The target is an AbrB/MazE/SpoVT family DNA-binding domain-containing protein from a Nitrososphaerota archaeon.

Target sequence, whose residues carry no prefix: MTNEVLLETTVLSRGERTTVPQRVKELLKLRSTPGKLTKLLWTQEGDEIVVTRGTPQSSFMKTLLSSDGTAAVPKHVREALKLKWTPDKAERILWIQKGNKIIVARYTEVESHILA

Starting antibody Fv, with heavy (H:) and light (L:) chains each numbered sequentially: VH: QVQLQESGPGLVKPSETLSLTCAVSGYSISNGGPWGWIRQPPGKGLEWIGSIYNLRITNYNPSLKSRVTISVDTSKNQFSLKLSSVTAADTAVYYCAGIYIRRSSVNNWGQGTLVTVSS VL: QSVLTQPPSVSAAPGQKVTISCSGSSSNIGSFYVSWYQQLPGTAPKLLIYDNNKRPSGIPDRFSGSKSGTSATLGITGLQTGDEADYYCGTLDNSLRVVFGGGTKLEIK

Backbone model:
């Protein structure tokens, strides 16, 4: 079993966007440079969603890392992770380091009898 | 009703590994989590040690991270703590815990077990 | 040093009320719900308040909670000698670490 270490969580916000954590930007070498467009690639590898730095040659789904540090979460990722934005509830995205890869997942929590 | 019960040695020698197990009853640990460990040195406050999410994803207190391992055994409905290279500073009551992220709360606590690190 | 700041102790007479403060930051209390725990002498902590201001079943309504900005407050009215305990605030941070206050000892005089 490869070590999976939680780096940070973010929420799916209005417009199906999320903040890209600073630690993820550092690990993927994503810098907000004036005049440069920085893109993220969101790739499904089996049951995992892997995030990498986008390149011009990639055929995979890309989204722009905006100057405010946010990016759109592509529809195929939202469908694979069952992420929905609603005004009443913020779905939470886990950012996980697995070896050399950055993976995203939806936090799932079964409502418990604990408080009944 | 969910219940958590710690087990393991109450005395550990310096430089050795502290090893504890939490038995979960009334709930299948494979259905959820996070599960975690919290400690309290005698007369002091609560310190979160770490958690395990989705049975695989670990999150550790940075002050302890290189010494901590949390793991799950779903066939026994248990999760475990290993803390390596212990010193007297690791003497504490250790609690296993059920954590509910959406409510930002530790909903279930074990009764706690004192582990003393002594020569 | 605890991540969240609480007063070390408070005291009051039976029947009176107290408040216990908990101060954090935008990355914890500012972003997540606050919980409170009661630890009676010699026992494990028990969840007292969750979701900033909600009580689990069995917790009387003389215990209350609130949150404003990066701070939270536990209120206890109608103090009884059985309320003498340590009280901790807790929450999460953006990395889903559990963070606690240093604890407040309530003395009933």
């Amino acid at each position: 079993m490869t070590n999976e270490v939680l780096l940070e969580t973010t929420v799916l916000s209005r417009g199906e966007r999320t903040t890209v954590p600073q630690r993820v930007k550092e690990l993927l070498k994503l810098r907000s440079t004036p005049g440069k467009l920085t893109k993220l690639l969101w790739t499904q590898e089996g049951d995992e969603i892997v995030v990498t730095r986008g390149t011009p040659q990639s055929s995979f789904m890309k989204t722009l890392l905006s100057s405010d540090g946010t990016a759109a979460v592509p529809k195929h990722v939202r469908e694979a992770l069952k992420l929905k934005w609603t005004p009443d509830k913020a779905e939470r995205i886990l950012w996980i380091q697995k070896g050399n890869k950055i993976i995203v997942a939806r936090y799932t929590e079964v409502e418990s009898h604990i408080l009944a | 009703q969910v219940q958590l019960q710690e087990s393991g040695p109450g005395l550990v020698k310096p430089s050795e590994t502290l090893s504890l197990t939490c038995a979960v009853s009334g709930y299948s640990i494979s259905n959820g989590g996070p599960w975690g460990w919290i400690r309290q040195p005698p007369g002091k406050g609560l310190e979160w040690i770490g958690s395990i999410y989705n049975l695989r994803i670990t999150n550790y207190n940075p002050s302890l991270k290189s010494r901590v391992t949390i793991s799950v055994d779903t066939s026994k409905n248990q999760f475990s703590l290993k803390l390596s290279s212990v010193t007297a500073a690791d003497t504490a009551v250790y609690y296993c815990a059920g954590i509910y992220i959406r409510r930002s709360s530790v909903n279930n606590w074990g009764q706690g077990t004192l582990v003393t690190v002594s020569s | 040093q605890s991540v969240l700041t609480q007063p070390p102790s408070v005291s009051a007479a039976p029947g009176q009320k107290v408040t216990i403060s908990c101060s954090g930051s935008s990355s914890n209390i500012g972003s997540f719900y606050v919980s409170w725990y009661q630890q009676l002498p010699g026992t494990a902590p028990k969840l007292l308040i969750y979701d900033n201001n909600k009580r689990p079943s069995g917790i009387p309504d003389r215990f209350s909670g609130s949150k404003s900005g990066t701070s939270a407050t536990l209120g206890i009215t109608g103090l009884q000698t059985g309320d003498e305990a340590d009280y901790y605030c807790g929450t999460l941070d953006n990395s889903l670490r559990v963070v606690f206050g240093g604890g407040t000892k309530l003395e009933i005089k």

Every structure and every change in binding below is a prediction, not a measurement.

## H:P34S and L:L96F

True or false: with H:P34S and L:L96F, the antibody is predicted to bind less well than the starting design. False; the prediction improves, and this variant becomes the working design.

In CDR-L3, L:L96 rests on L6 and T9 of a target strand. Phenylalanine keeps both and also reaches R92, L94 and Y107, plausibly because its broad ring covers more of this partly hydrophobic surface. In CDR-H1, H:P34 only grazes Y107, and serine makes no lasting contact. CDR-H3 loses some contact with E109 and E111. The ring is the likelier source of the gain, but the mutations arrive together, so neither can claim it alone.

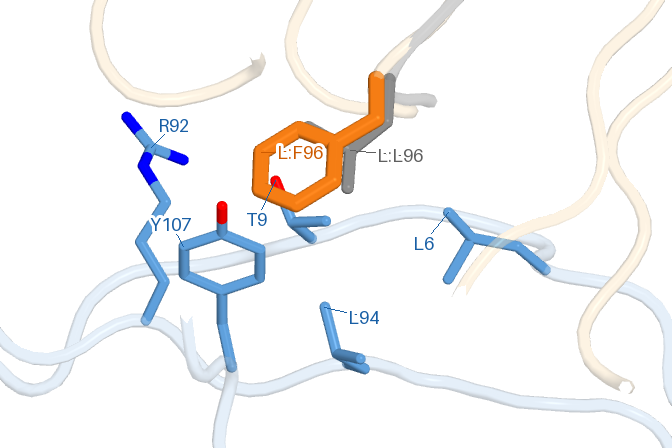
L:L96F beside target L6, T9, R92, L94 and Y107, with the old side chain gray, the new one orange and the target's residues blue. Throughout, dashed lines are the polar contacts of just the one model drawn; the description keeps to bonds found in a majority of the models.

## H:W35Q

Is H:W35Q a gain, a loss or neutral for predicted binding? Neutral, so the working design stands.

Neither tryptophan nor glutamine at this CDR-H1 position holds a contact with the target, which probably explains why so large a chemical change matters so little. Elsewhere, H:Y100 comes to rest on S112, without evident benefit.

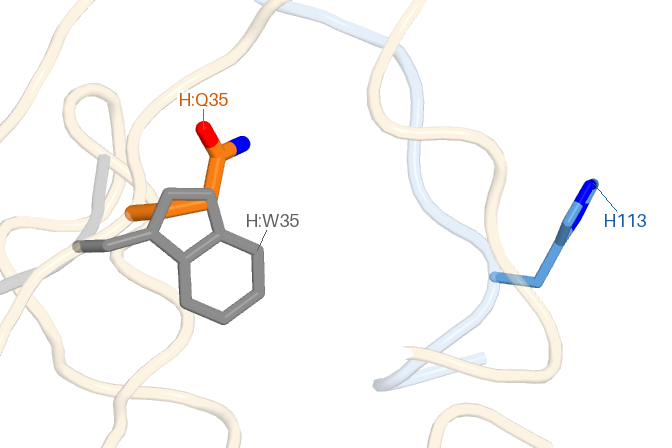
H:W35Q, shown with target H113.

## H:G33D and L:S31A

How would you rate H:G33D together with L:S31A? Most likely neutral, by the prediction, and neither is kept.

H:G33 in CDR-H1 brushes V110. Aspartate packs against S112 and hydrogen-bonds to it, but also brings its negative charge near E109, so attraction and repulsion may cancel. In CDR-L1, alanine gives up the faint contact of L:S31 with R92.

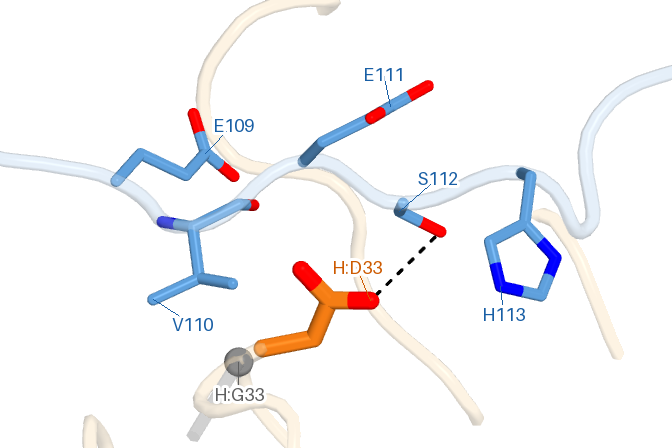
H:G33D beside the target stretch from E109 to H113.

## H:R56K

True or false: H:R56K weakens predicted binding relative to the working design. False; it is expected to bind about as well, and arginine stays.

H:R56 in CDR-H2 lies against E4 and forms a salt bridge with it. Lysine does the same. Both offer a long, flexible chain ending in a positive charge, which seems to be enough for this glutamate.

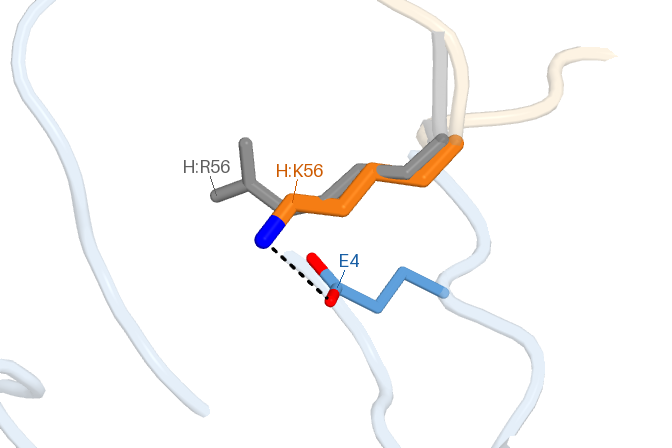
H:R56K beside target E4.

## H:S34D and L:F96I

Would you call the variant with H:S34D and L:F96I a gain, a loss or neutral? A large predicted loss, and it is discarded.

No reliable bound arrangement emerges, so we can reason only from the old contacts. Isoleucine is hydrophobic, but it is shorter and branches near the backbone, and may not span the patch from L6 to Y107 as the ring does. Aspartate at H:34, where serine has no firm contact, adds negative charge near an acidic target loop. Either or both could be responsible.

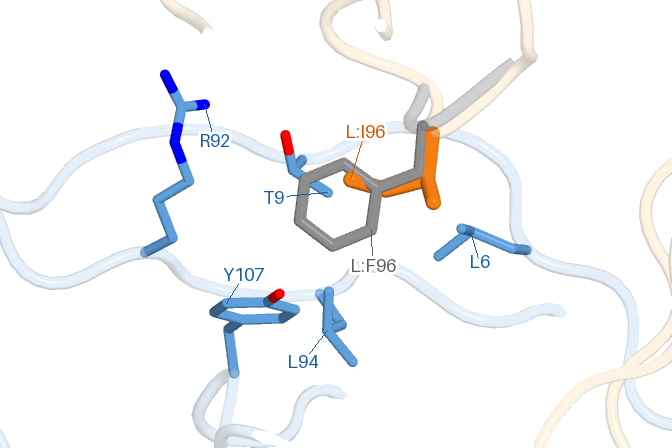
L:F96I with target L6, T9, R92, L94 and Y107.

## H:Y53T

How does H:Y53T rate as a modification? Very harmful, according to the prediction, so tyrosine stays.

H:Y53 in CDR-H2 packs against L94 and Y107 and hydrogen-bonds to the backbone of T108. With threonine, the antibody finds no convincing placement on the target. Threonine has a hydroxyl too, but is presumably too short to deliver it there or to fill the space the ring leaves.

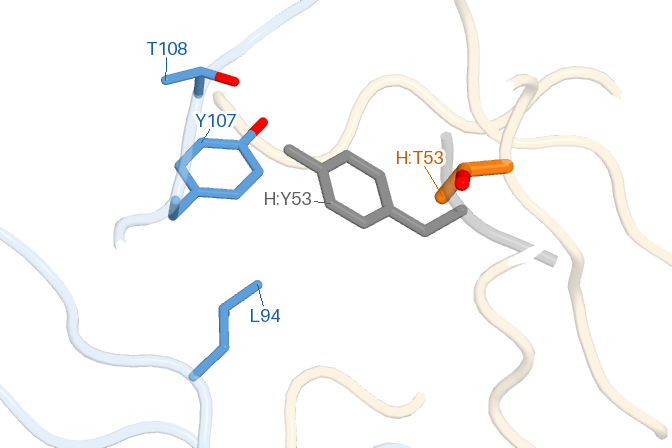
H:Y53T laid onto the earlier design's pose, with target L94, Y107 and T108.

## H:Y53E

True or false: with H:Y53E, the antibody is expected to bind less well than the working design. True, and by a wide margin, so it is dropped.

Again the complex cannot be placed with confidence. Glutamate is longer than threonine, but it would put a charge against L94 and Y107, where shedding its water is costly. Together, these variants suggest that the position needs nonpolar bulk.

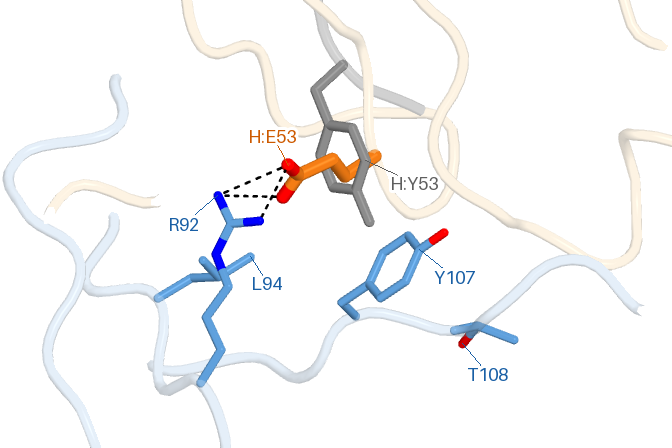
H:Y53E with target R92, L94, Y107 and T108.

## H:I101L and L:N94S

Gain, loss or neutral: where do H:I101L and L:N94S fall? The predicted effect is neutral, and the working design is unchanged.

In CDR-H3, leucine sits on Y107 just as isoleucine does. In CDR-L3, serine preserves the hydrogen bonds that L:N94 makes to T9 through its backbone, and adds a bond to E8. That bond and some new CDR-H3 packing on S112 and L115 bring no clear advantage. Backbone bonds depend little on the side chain, which may explain the tolerance at L:94.

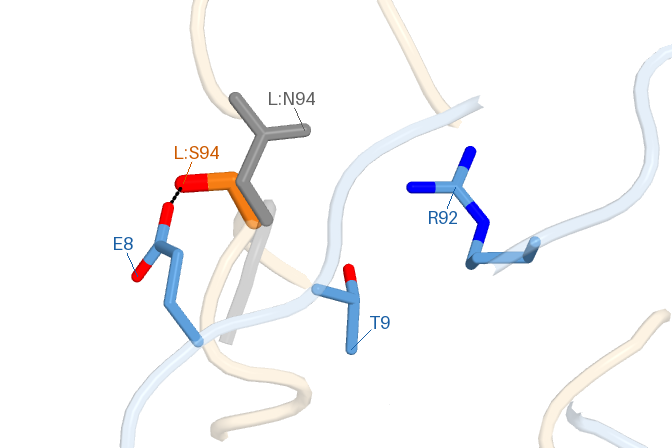
L:N94S beside target E8, T9 and R92.

## H:Y27R and L:F96A

What rating would you give H:Y27R with L:F96A? Harmful, in the prediction, and both are set aside.

Alanine at L:96 only skims L6, T9 and R92, and no longer reaches L94 or Y107. In CDR-H1, H:Y27 packs on S112, whereas arginine merely brushes it and V110. Both sites lose an aromatic ring and its packing, so we cannot divide the blame, although the result fits a need for bulk at L:96.

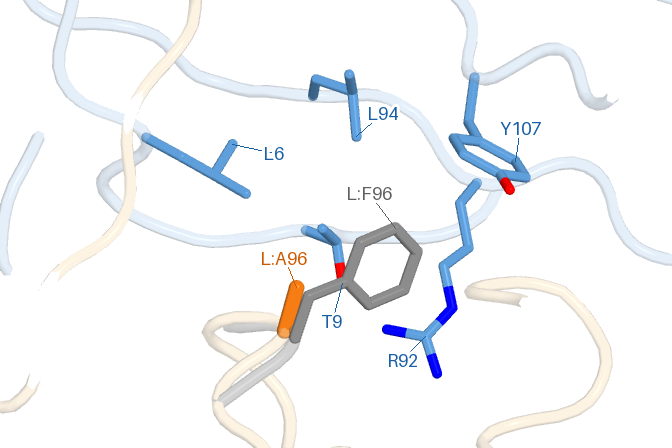
L:F96A with target L6, T9, R92, L94 and Y107.

## H:I99S and H:Y100K

True or false: H:I99S and H:Y100K together lower predicted binding. True; it falls sharply, and the variant is rejected.

Both lie in CDR-H3, and the altered antibody has no dependable binding position. H:Y100 packs on E109 and H113, and lysine removes that ring. H:I99 has no lasting target contact, but it may support the shape of the loop in a way that a small, polar serine cannot. This variant does not separate the possibilities.

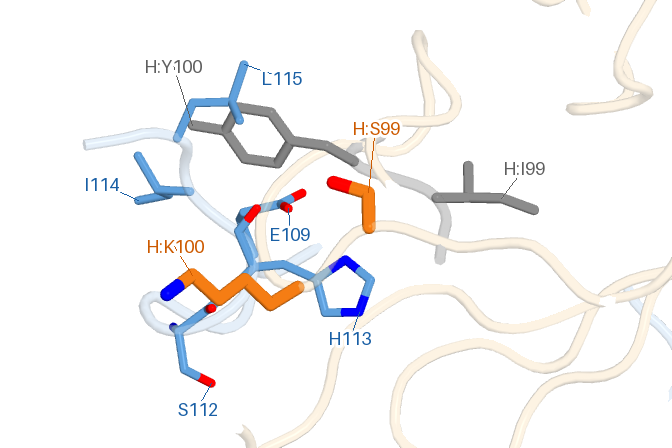
H:Y100K and H:I99S laid onto the earlier design's pose, with target E109 and S112 to L115.

## H:Y100K and L:Y50H

Should H:Y100K paired with L:Y50H count as a gain, a loss or neutral? Neutral in the modelling, so neither is adopted.

The antibody shifts on the target. Lysine leaves E109 and H113 and lies against L115, without forming the salt bridge we might expect near a glutamate. Framework residue L:Y50 loses its own packing on L115 on becoming histidine, and H:R102 loses its backbone bond to E109. Since lysine is tolerated here, the previous loss probably involves H:I99S, alone or in combination.

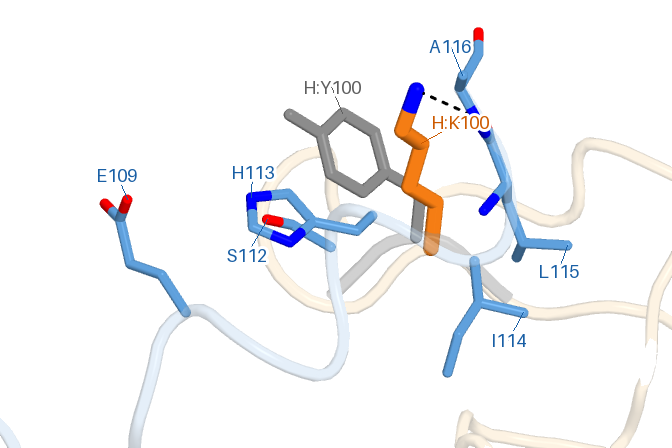
H:Y100K with target E109 and S112 to A116.

## L:R97N

How would you judge L:R97N? Its predicted effect is most likely neutral, and arginine remains.

Although it neighbors L:F96 in CDR-L3, this position makes no steady target contact as either residue, so its charge seems to matter little. The packing of L:Y50 on L115 lapses too, at no evident cost.

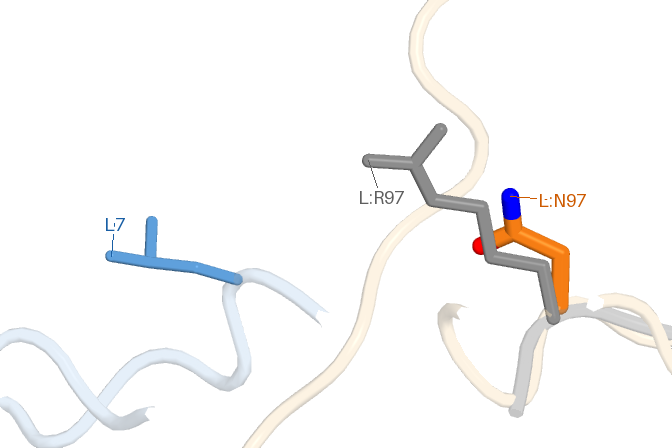
L:R97N, shown with target L7.

## L:S95A

True or false: with L:S95A, predicted binding falls below that of the working design. False; it rises, and this variant becomes the working design.

L:S95 in CDR-L3 hydrogen-bonds to the backbone of L7. Alanine gives up that bond and touches the strand from L6 to T9 only lightly. Elsewhere, H:Y27 gains H113 and H:Y53 loses L94. These contacts do not readily explain the gain. Perhaps the hydroxyl costs more to remove from water than its bond repays.

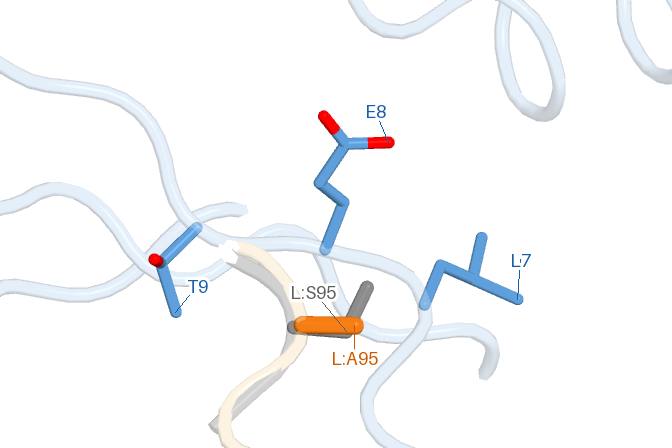
L:S95A beside target L7, E8 and T9.

## L:F32Y

Is L:F32Y best described as a gain, a loss or neutral? A predicted loss, so phenylalanine stays.

L:F32 in CDR-L1 packs against R92, as aromatic rings often do with arginine. Tyrosine keeps the packing and adds a hydrogen bond to R92, so the contacts alone would suggest the opposite result. The hydroxyl may be awkward to bury or may nudge the ring out of its best position.

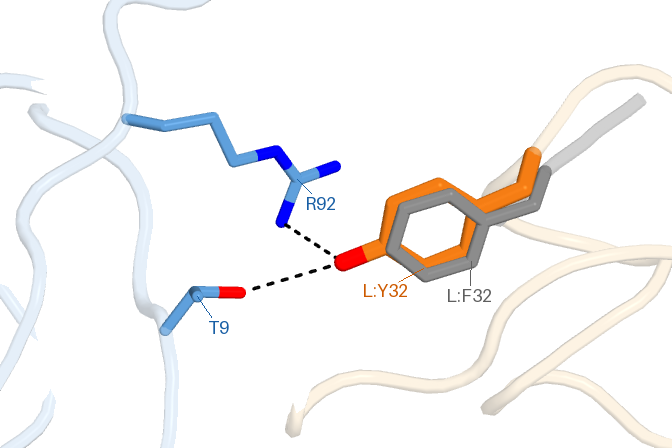
L:F32Y beside target T9 and R92.

## H:G33D

How does H:G33D rate by itself, on the current working design? Neutral, as far as the prediction can tell, and glycine is retained.

Where glycine grazes V110, aspartate now packs on E111 and I114. H:R102 also gains a salt bridge with E109, and H:Y53 regains L94. An acid is an unpromising partner for this glutamate-rich stretch, which may be why the added contacts yield nothing.

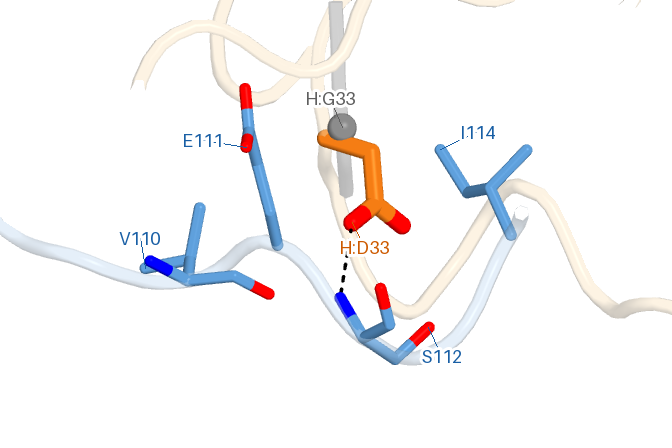
H:G33D with target V110, E111, S112 and I114.

## H:Y100H

True or false: H:Y100H leaves the antibody with weaker predicted binding than the working design. False; it is predicted to bind better, and the mutation is carried forward.

Histidine packs on E109, as tyrosine does. The differences lie elsewhere: H:S34 gains a hydrogen bond to Y107, while H:Y27 loses H113 and H:R102 moves near the like-charged R106. A smaller, more polar ring may suit the acidic loop and let its neighbors settle, though the contacts leave the cause uncertain.

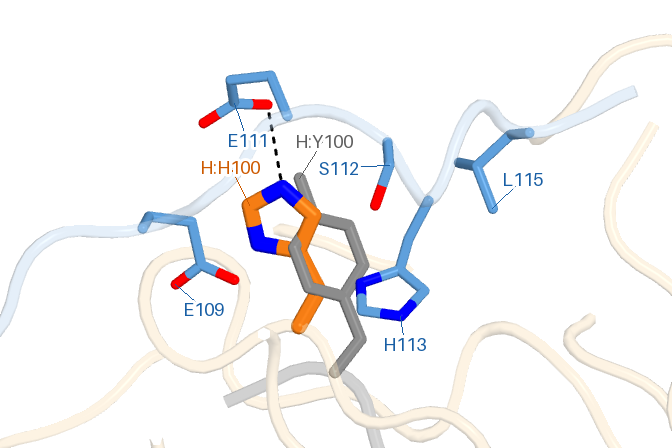
H:Y100H with target E109, E111, S112, H113 and L115.

## H:Y53L

Would you class H:Y53L as a gain, a loss or neutral? Neutral for predicted binding, so the working design keeps tyrosine.

By now H:Y53 packs on L6, and leucine packs on Y107 instead. The bond from H:S34 to Y107 disappears, as does the close approach of H:R102 to R106. Leucine is tolerated where threonine and glutamate were not, albeit in an earlier design, suggesting that hydrophobic bulk matters more here than the ring or its hydroxyl.

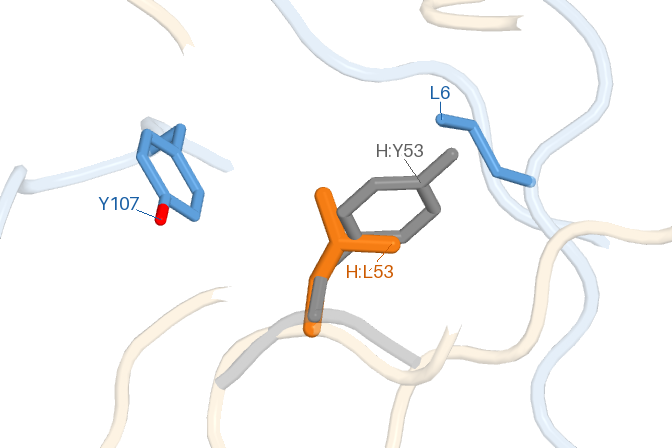
H:Y53L with target L6 and Y107.

## What the target asks of a binder

The best design carries H:P34S, H:Y100H, L:S95A and L:L96F. It is predicted to bind far better than the starting antibody, and its modelled interface is moderately confident.

Its sequence is: VH: QVQLQESGPGLVKPSETLSLTCAVSGYSISNGGSWGWIRQPPGKGLEWIGSIYNLRITNYNPSLKSRVTISVDTSKNQFSLKLSSVTAADTAVYYCAGIHIRRSSVNNWGQGTLVTVSS VL: QSVLTQPPSVSAAPGQKVTISCSGSSSNIGSFYVSWYQQLPGTAPKLLIYDNNKRPSGIPDRFSGSKSGTSATLGITGLQTGDEADYYCGTLDNAFRVVFGGGTKLEIK

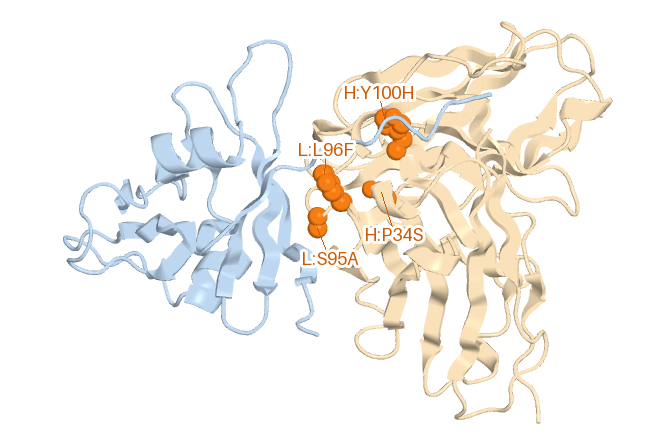
The whole final complex, with the target pale blue, the binder pale orange and the side chains that differ from the start as orange spheres.

The predictions favor nonpolar bulk over the target surface formed by L6, L94, I96 and Y107. That means phenylalanine at L:96 and tyrosine or leucine at H:53, with H:I57 on L6 and I96 and isoleucine or leucine at H:101 on Y107.

Along the target's first strand, the modelled interface rests on backbone hydrogen bonds from H:T58 to E4 and L6 and from L:N94 to T9, with alanine preferred to serine at L:95. Either arginine or lysine at H:56 suits E4, and phenylalanine at L:32 suits R92. At the acidic loop, histidine is favored at H:100, while H:I101 and H:R102 bond to E109 through their backbones.

The predictions argue against threonine or glutamate at H:53 and tyrosine at L:32. With less certainty, since the mutations came in pairs, they also disfavor shrinking L:F96 and introducing H:S34D, H:Y27R or H:I99S. An extra hydrogen bond is no guarantee of better predicted binding on this target, and preserving the hydrophobic packing appears to count for more.